Tuning a helical minibinder against a Ska2 domain protein

A lone tyrosine sits among the leucines, valines and methionines that line the helical binding site of the target, a Ska2 N-terminal domain-containing protein from Polyphaga. An 86-residue minibinder lays two helices along this surface. Every structure and binding effect described here is predicted by computation, not measured.

Target sequence: MEQAVEDLENKMKETDEKMGSLALQVGNIESEIFSESGEEIEVNNLLRSVSEVKSNYQNLRKDLLEVQDLQRQLSTSLHVQLKLMQTKFNMLKEKLPEAPQSKNRRRHHSDEEK

Starting binder: SEEIEELEEILEALEELEENIEEQEEELDELEEMAEEFGKVGNKKEAKKLLKQIKKAKKSLKNIKKSVKKDKAKAAKLLKKAKKKQ

The two are predicted to dock like this:
């Protein structure tokens, strides 16, 4: 679970960086290379489409962050439950009687029970 | 040929973006499997909330991947046009 969350977090960071770089690259080509040509409409359509992908990813990023938050809540809840179970087992273990083999060894020493 | 070089870089960036999206889909699949297992051993309400959010995110990610593929096609057409002018 922690590995999948870390991998997702890393990919989200990489995707944010690539979206930023991509938006700059397309904007640069529109303003510097195609500003005088008849292809300006087609480059503008690409820029608009890339901007929509970026916007849609930013909204999705909120959903991905919520996935991470919910996973952390679940992991924390399970950890607390495991720790409580460990405490209960330790309490039960302390109430268990000594093994018969331990009593056999102590016959030769008579009254030591510790 | 600045035009061609820039379009090739944009197309490459779109391909890398698609790969990153596919990797995020894989990570969500792993989280989905883990959430199903945690639901079996307890915390069913929290596991259900997580599963619902994962499925929502996967649907959105699939739609974004489709948009990236459309952008790759647009960039490829522009690149083809630029190469014909030379």
């Amino acid at each position: 679970m922690e590995q999948a969350v870390e991998d997702l977090e890393n990919k989200m960071k990489e995707t944010d960086e690539k979206m930023g770089s991509l938006a700059l690259q397309v904007g640069n080509i529109e303003s510097e290379i195609f500003s005088e040509s008849g292809e300006e409409i087609e480059v503008n359509n690409l820029l608009r489409s890339v901007s929509e992908v970026k916007s849609n990813y930013q909204n999705l990023r909120k959903d991905l962050l919520e996935v991470q938050d919910l996973q952390r809540q679940l992991s924390t809840s399970l950890h607390v439950q495991l720790k409580l179970m460990q405490t209960k087992f330790n309490m039960l273990k302390e109430k268990l009687p000594e093994a018969p083999q331990s009593k056999n060894r102590r016959r030769h020493h008579s009254d030591e029970e510790k | 040929s600045e035009e061609i070089e820039e379009l090739e870089e944009i197309l490459e960036a779109l391909e890398e973006l698609e790969e990153n999206i596919e990797e995020q889909e894989e990570e969500l699949d792993e989280l989905e499997e883990m959430a199903e297992e945690f639901g079996k051993v307890g915390n069913k309400k929290e596991a259900k909330k997580l599963l619902k959010q994962i499925k929502k995110a996967k649907k959105s990610l699939k739609n974004i991947k489709k948009s990236v593929k459309k952008d790759k096609a647009k960039a490829a057409k522009l690149l083809k046009k630029a190469k014909k002018k030379q």

That tyrosine, target Tyr57, hydrogen-bonds to binder Gln24. Each candidate carries mutations in the binder and is compared with the parent, the best design so far.

The first candidate, L31K + M34E, is expected to help binding. Binder Leu31 packs against target Ala4 and Val5, and binder Met34 against target Met1; their replacements both hydrogen-bond to target Gln71 instead. Polar ends may suit that amide, though neither mutation can be credited alone. This becomes the parent.

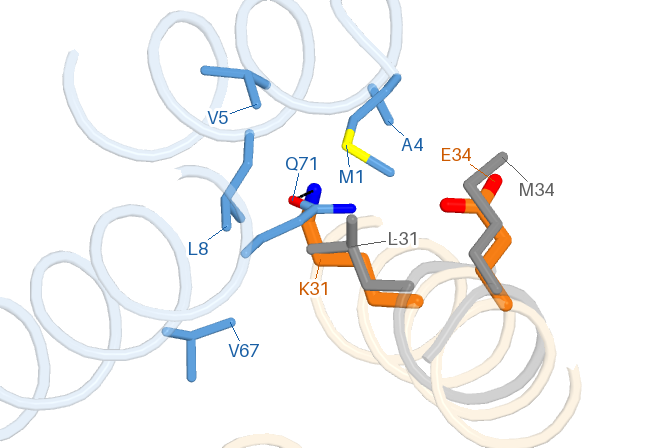
L31K + M34E near target Met1, Ala4, Val5 and Gln71, with old side chains gray, new ones orange and target residues blue. Dashes in these pictures mark polar contacts in a single prediction; a bond that most other predictions lack is treated as absent in the text.

With D71V + A82M, predicted binding is essentially unchanged. Binder Val71 gives up aspartate's hydrogen bond to target Ser49 and rests on Ser49 and Val50, while binder Met82 keeps target Phe34 and adds Glu39. The new packing may offset the lost bond. The parent stays.

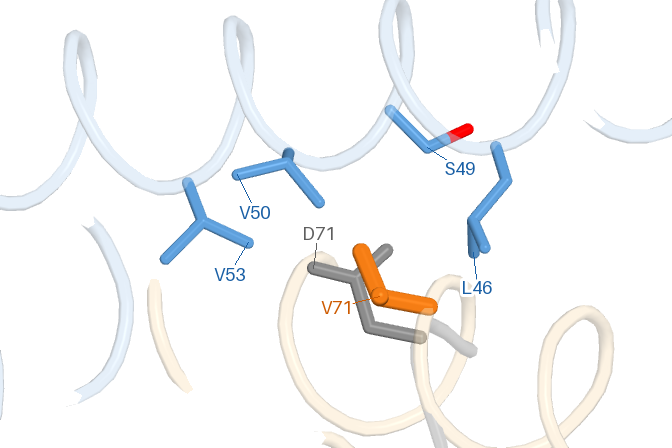
D71V beside target Leu46, Ser49 and Val50.

K56H leaves predicted affinity about level. The lysine's salt bridge to target Asp63 becomes a histidine hydrogen bond, and binder Gln53 loses its own bond to that aspartate. A full positive charge seems dispensable here, but the mutation is not kept.

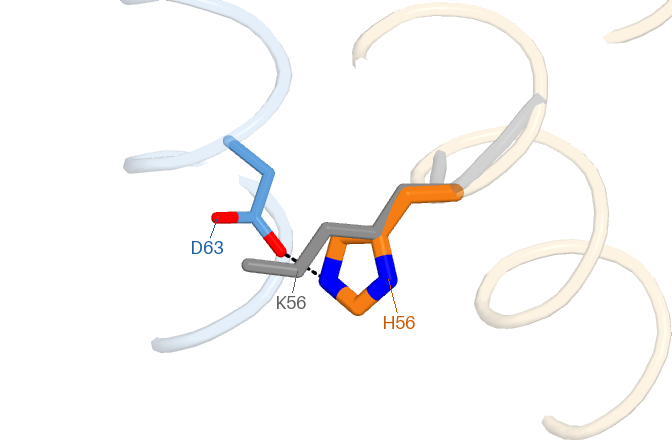
K56H beside target Asp63.

A57F is predicted to boost binding. The binder's alanine hardly reaches the target, whereas phenylalanine lies against target Met12, Leu60, Asp63 and Leu64. The ring plausibly fills a mostly hydrophobic gap between the two target helices. Phe57 is carried forward.

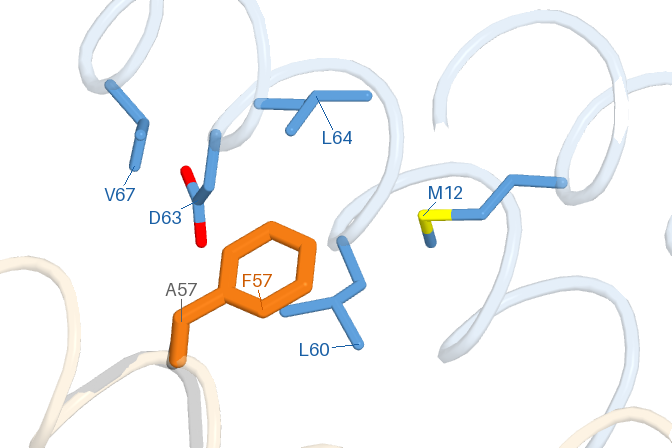
A57F among target Met12, Leu60, Asp63 and Leu64.

For I10F + E46W, predicted affinity decreases sharply. Binder Phe10 retains isoleucine's target partners, Leu22, Gln25, Val26 and Ile29, and adds Leu46. Binder Trp46 keeps target Leu74 and adds Gln73. Meanwhile binder Asn20 loses its hydrogen bond to target Thr15, so the bulky rings may disturb the fit elsewhere. Both are dropped.

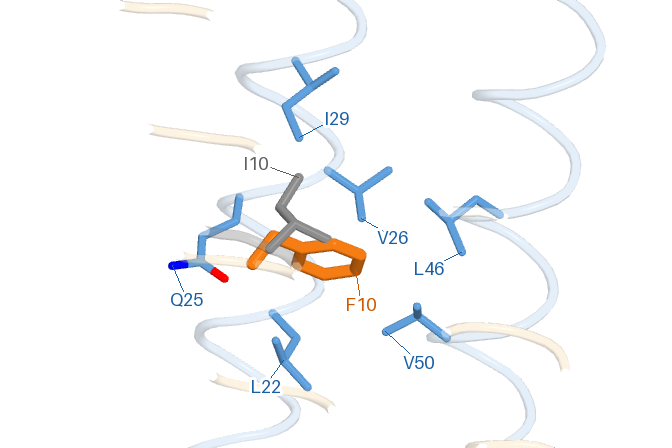
I10F among target Leu22, Val26, Ile29 and Leu46.

E6Q + N43L is expected to hurt binding. Binder Gln6 stays on target Ile29 and removes a negative charge near Glu32. In the binder's loop, Leu43 packs more widely than asparagine but cannot make its hydrogen bonds to target Ser77 and Gln81, a possible cause of the loss. The parent stands.

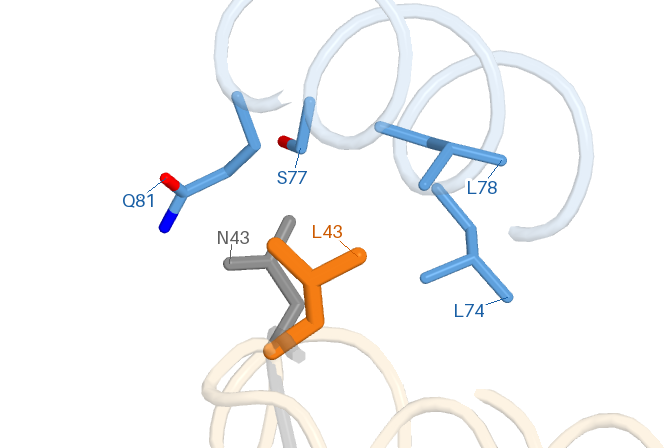
N43L beside target Leu74, Ser77, Leu78 and Gln81.

The L17K candidate is far less likely to bind, by the model. Binder Leu17 nestles against target Lys18 and Met19, while the variant cannot be placed reliably. Lysine probably brings a charge into a greasy contact, next to another positive charge. Leucine is retained.

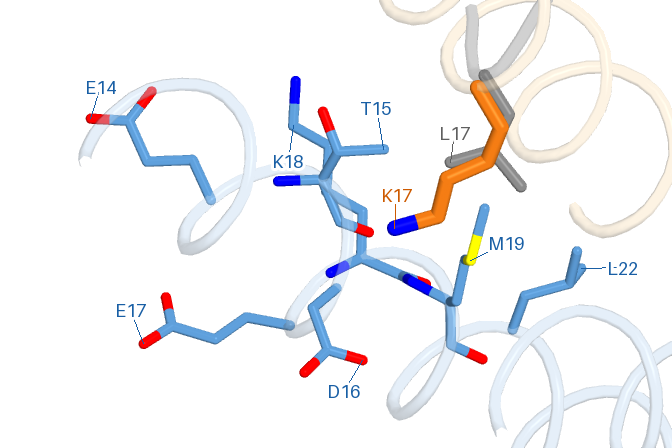
L17K, laid onto the parent's pose, near target Thr15, Lys18, Met19 and Leu22.

Predicted binding is greatly reduced by I10Y + F57L. Binder Tyr10 shifts from target Gln25 and Ile29 toward Leu46 and Val50, and binder Leu57 exchanges target Met12 for Val67. Both candidates with a ring at binder position 10 fare badly, suggesting a size limit, though neither isolates it. The pair is discarded.

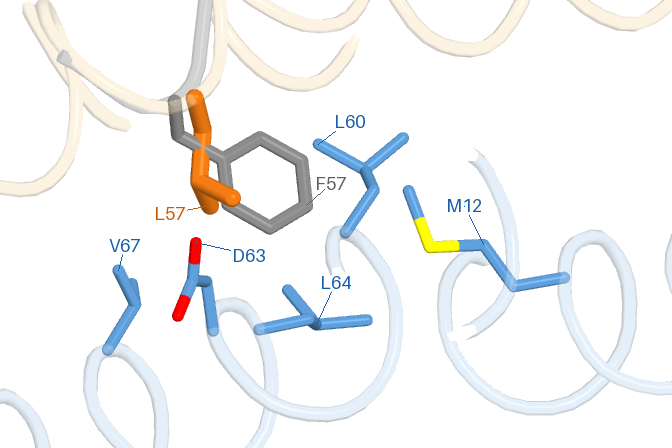
F57L among target Met12, Leu60, Leu64 and Val67.

A47G + I64L is predicted to diminish binding greatly. Binder Gly47 all but loses alanine's contact with target Leu74, and binder Leu64 trades target Leu60 for Val53 while staying on Asn56 and Tyr57. Glycine's tendency to loosen helices or leucine's different branching could be responsible. Neither is kept.

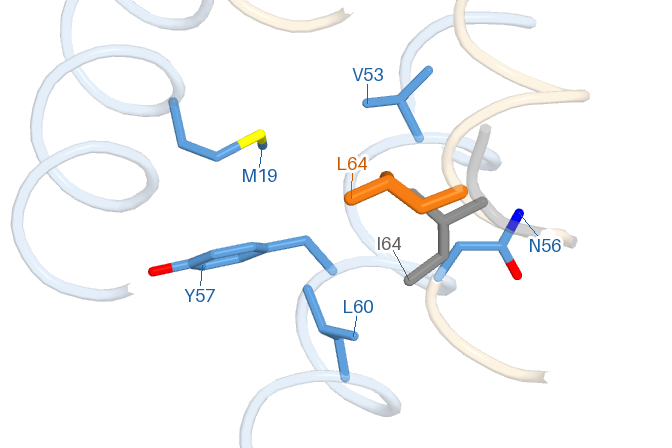
I64L near target Val53, Asn56, Tyr57 and Leu60.

With E6V + S67F, predicted affinity decreases steeply. Binder position 6 still touches target Ile29, now without a like charge near Glu32, and binder Phe67 only grazes target Val53, as serine does. Binder Asn43 loses some packing, but the contacts do not explain so large a drop. The parent remains.

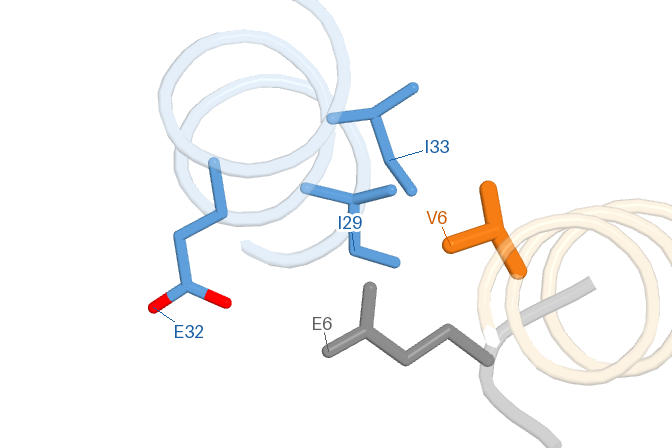
E6V beside target Ile29, Glu32 and Ile33.

E16R + F57Y makes the design less likely to bind, by the model. Binder Arg16 presses a positive charge against target Lys18, which glutamate only brushes, and binder Tyr57 loses phenylalanine's contact with target Met12. Repulsion or a poorly accommodated hydroxyl may be the cost, and both mutations are set aside.

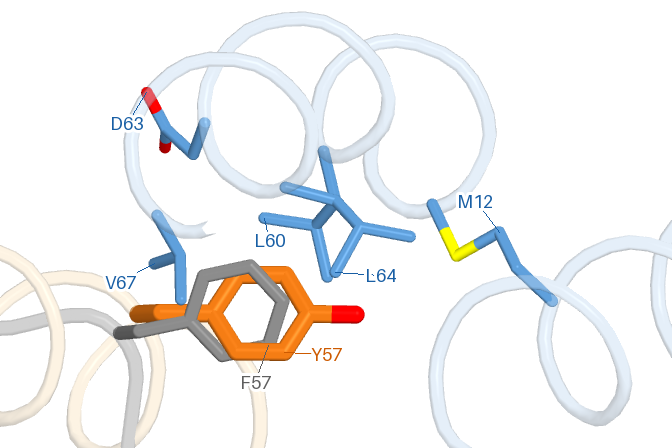
F57Y among target Met12, Leu60, Asp63 and Leu64.

E3V + E27W is expected to hurt binding badly. Binder Val3 extends its position's contact from target Ile33 to Glu30 and Phe34. Binder Trp27 reaches target Leu8 and Gln68 but forfeits glutamate's salt bridge to Lys11. The added hydrophobic surface may be a poor substitute for that charge pair. The parent is kept.

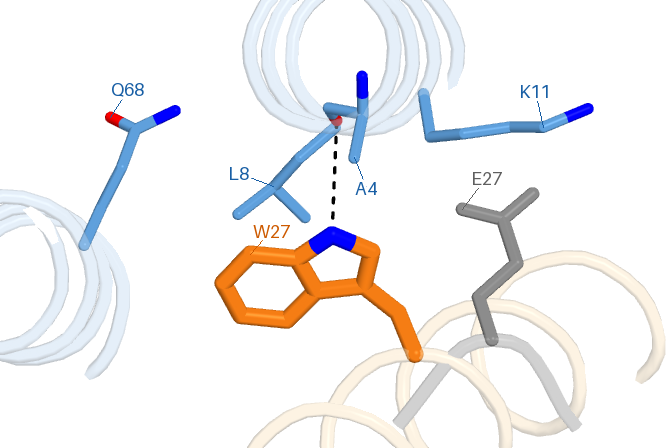
E27W near target Leu8, Lys11 and Gln68.

For N20E + K31L, predicted affinity increases. Binder Glu20 preserves asparagine's hydrogen bond to target Thr15 and adds a salt bridge to Lys18, so the longer, charged side chain appears to serve both. The restored binder Leu31 covers target Met1 as well as Val5, lysine's partner in the parent. This candidate is the new parent.

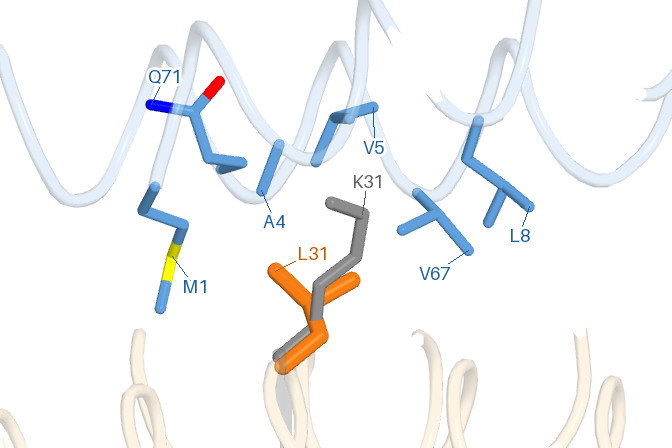
K31L near target Met1, Ala4, Val5 and Gln71.

D71S makes no appreciable difference to predicted binding. Serine keeps aspartate's hydrogen bond to target Ser49 but sheds its packing against Leu46, Ser49 and Val50, which suggests that this packing contributes little. The parent stays.

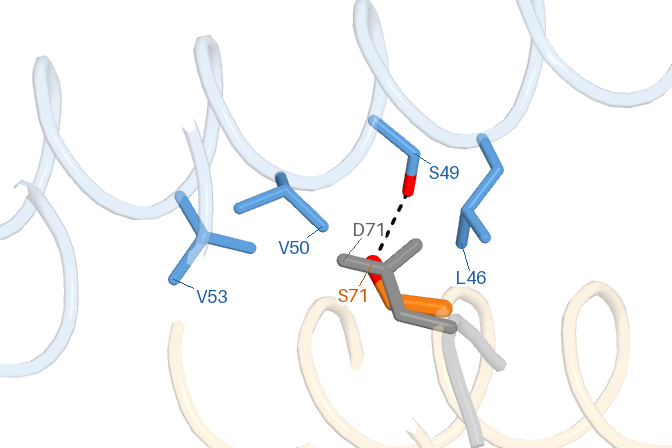
D71S beside target Leu46, Ser49 and Val50.

D71V, on its own, is expected neither to help nor to hurt. Valine touches target Ser49 without the hydrogen bond, while binder Lys74 picks up a bond to that serine. Binder position 71 seems tolerant of small side chains, polar or not. Aspartate remains.

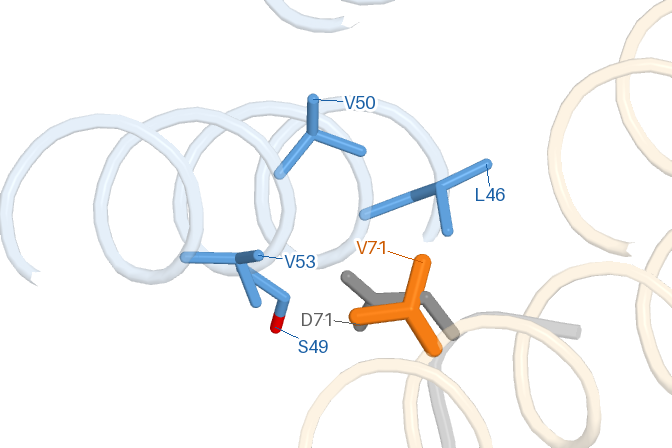
D71V beside target Leu46, Ser49, Val50 and Val53.

Under E34M + F57A, predicted binding is about unchanged. Binder Met34 still meets target Met1 but lacks glutamate's hydrogen bond to its backbone, and binder Ala57 gives up the ring's packing. Given the earlier gain from A57F, the contacts do not readily explain this. The candidate differs from the start only by N20E, which suggests that Glu20 can sustain much of the predicted improvement. The reversions are not adopted.

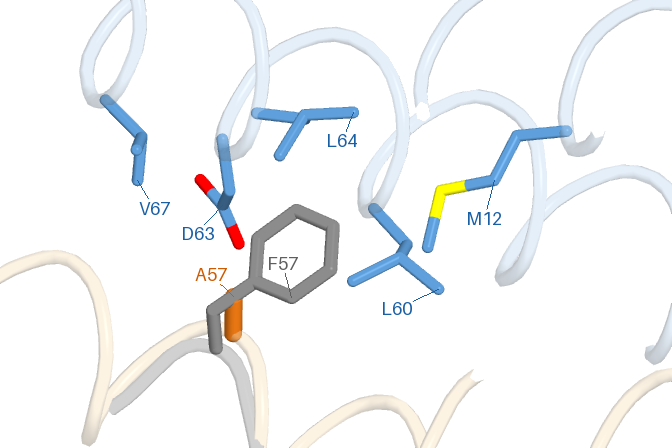
F57A among target Met12, Leu60, Asp63 and Leu64.

Predicted affinity holds roughly steady with E23Q. Neither glutamate nor glutamine at this binder position makes a lasting contact with the target, so removing the charge probably matters little. The parent is retained.

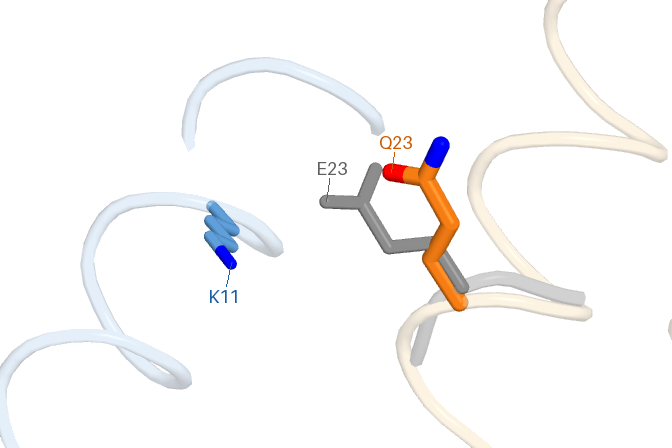
E23Q near target Lys11.

The best design overall carries N20E + M34E + A57F. Its predicted binding is greatly improved over the start, and its interface is modelled with confidence.

Final binder: SEEIEELEEILEALEELEEEIEEQEEELDELEEEAEEFGKVGNKKEAKKLLKQIKKFKKSLKNIKKSVKKDKAKAAKLLKKAKKKQ

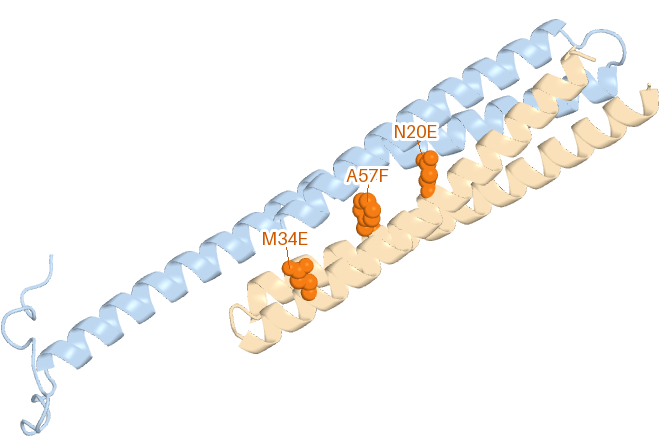
The final complex, with the target pale blue, the binder pale orange and side chains that differ from the start as orange spheres.

Against this target, the predictions favor a long hydrophobic seam. Binder Ile10, Leu14 and Leu17 cover the target from Met19 to Ile29. Binder Leu31, Phe38 and Leu50 gather around target Met1, and binder Phe57, Leu61 and Ile64 around target Leu60. Phenylalanine at binder position 57 helps when introduced, though it seems less necessary in the later design.

Along the seam's edges, the predictions favor matched polar partners. Chief among them is binder Glu20, facing target Thr15 and Lys18. Binder Glu27 pairs with target Lys11, and binder Asn43 hydrogen-bonds to target Ser77, while binder positions 23, 56 and 71 tolerate the replacements tried. The clearest thing to avoid is lysine at binder position 17. Paired mutations also argue, less conclusively, against aromatic rings at binder positions 10 and 27, arginine at 16, leucine at 43 and glycine at 47.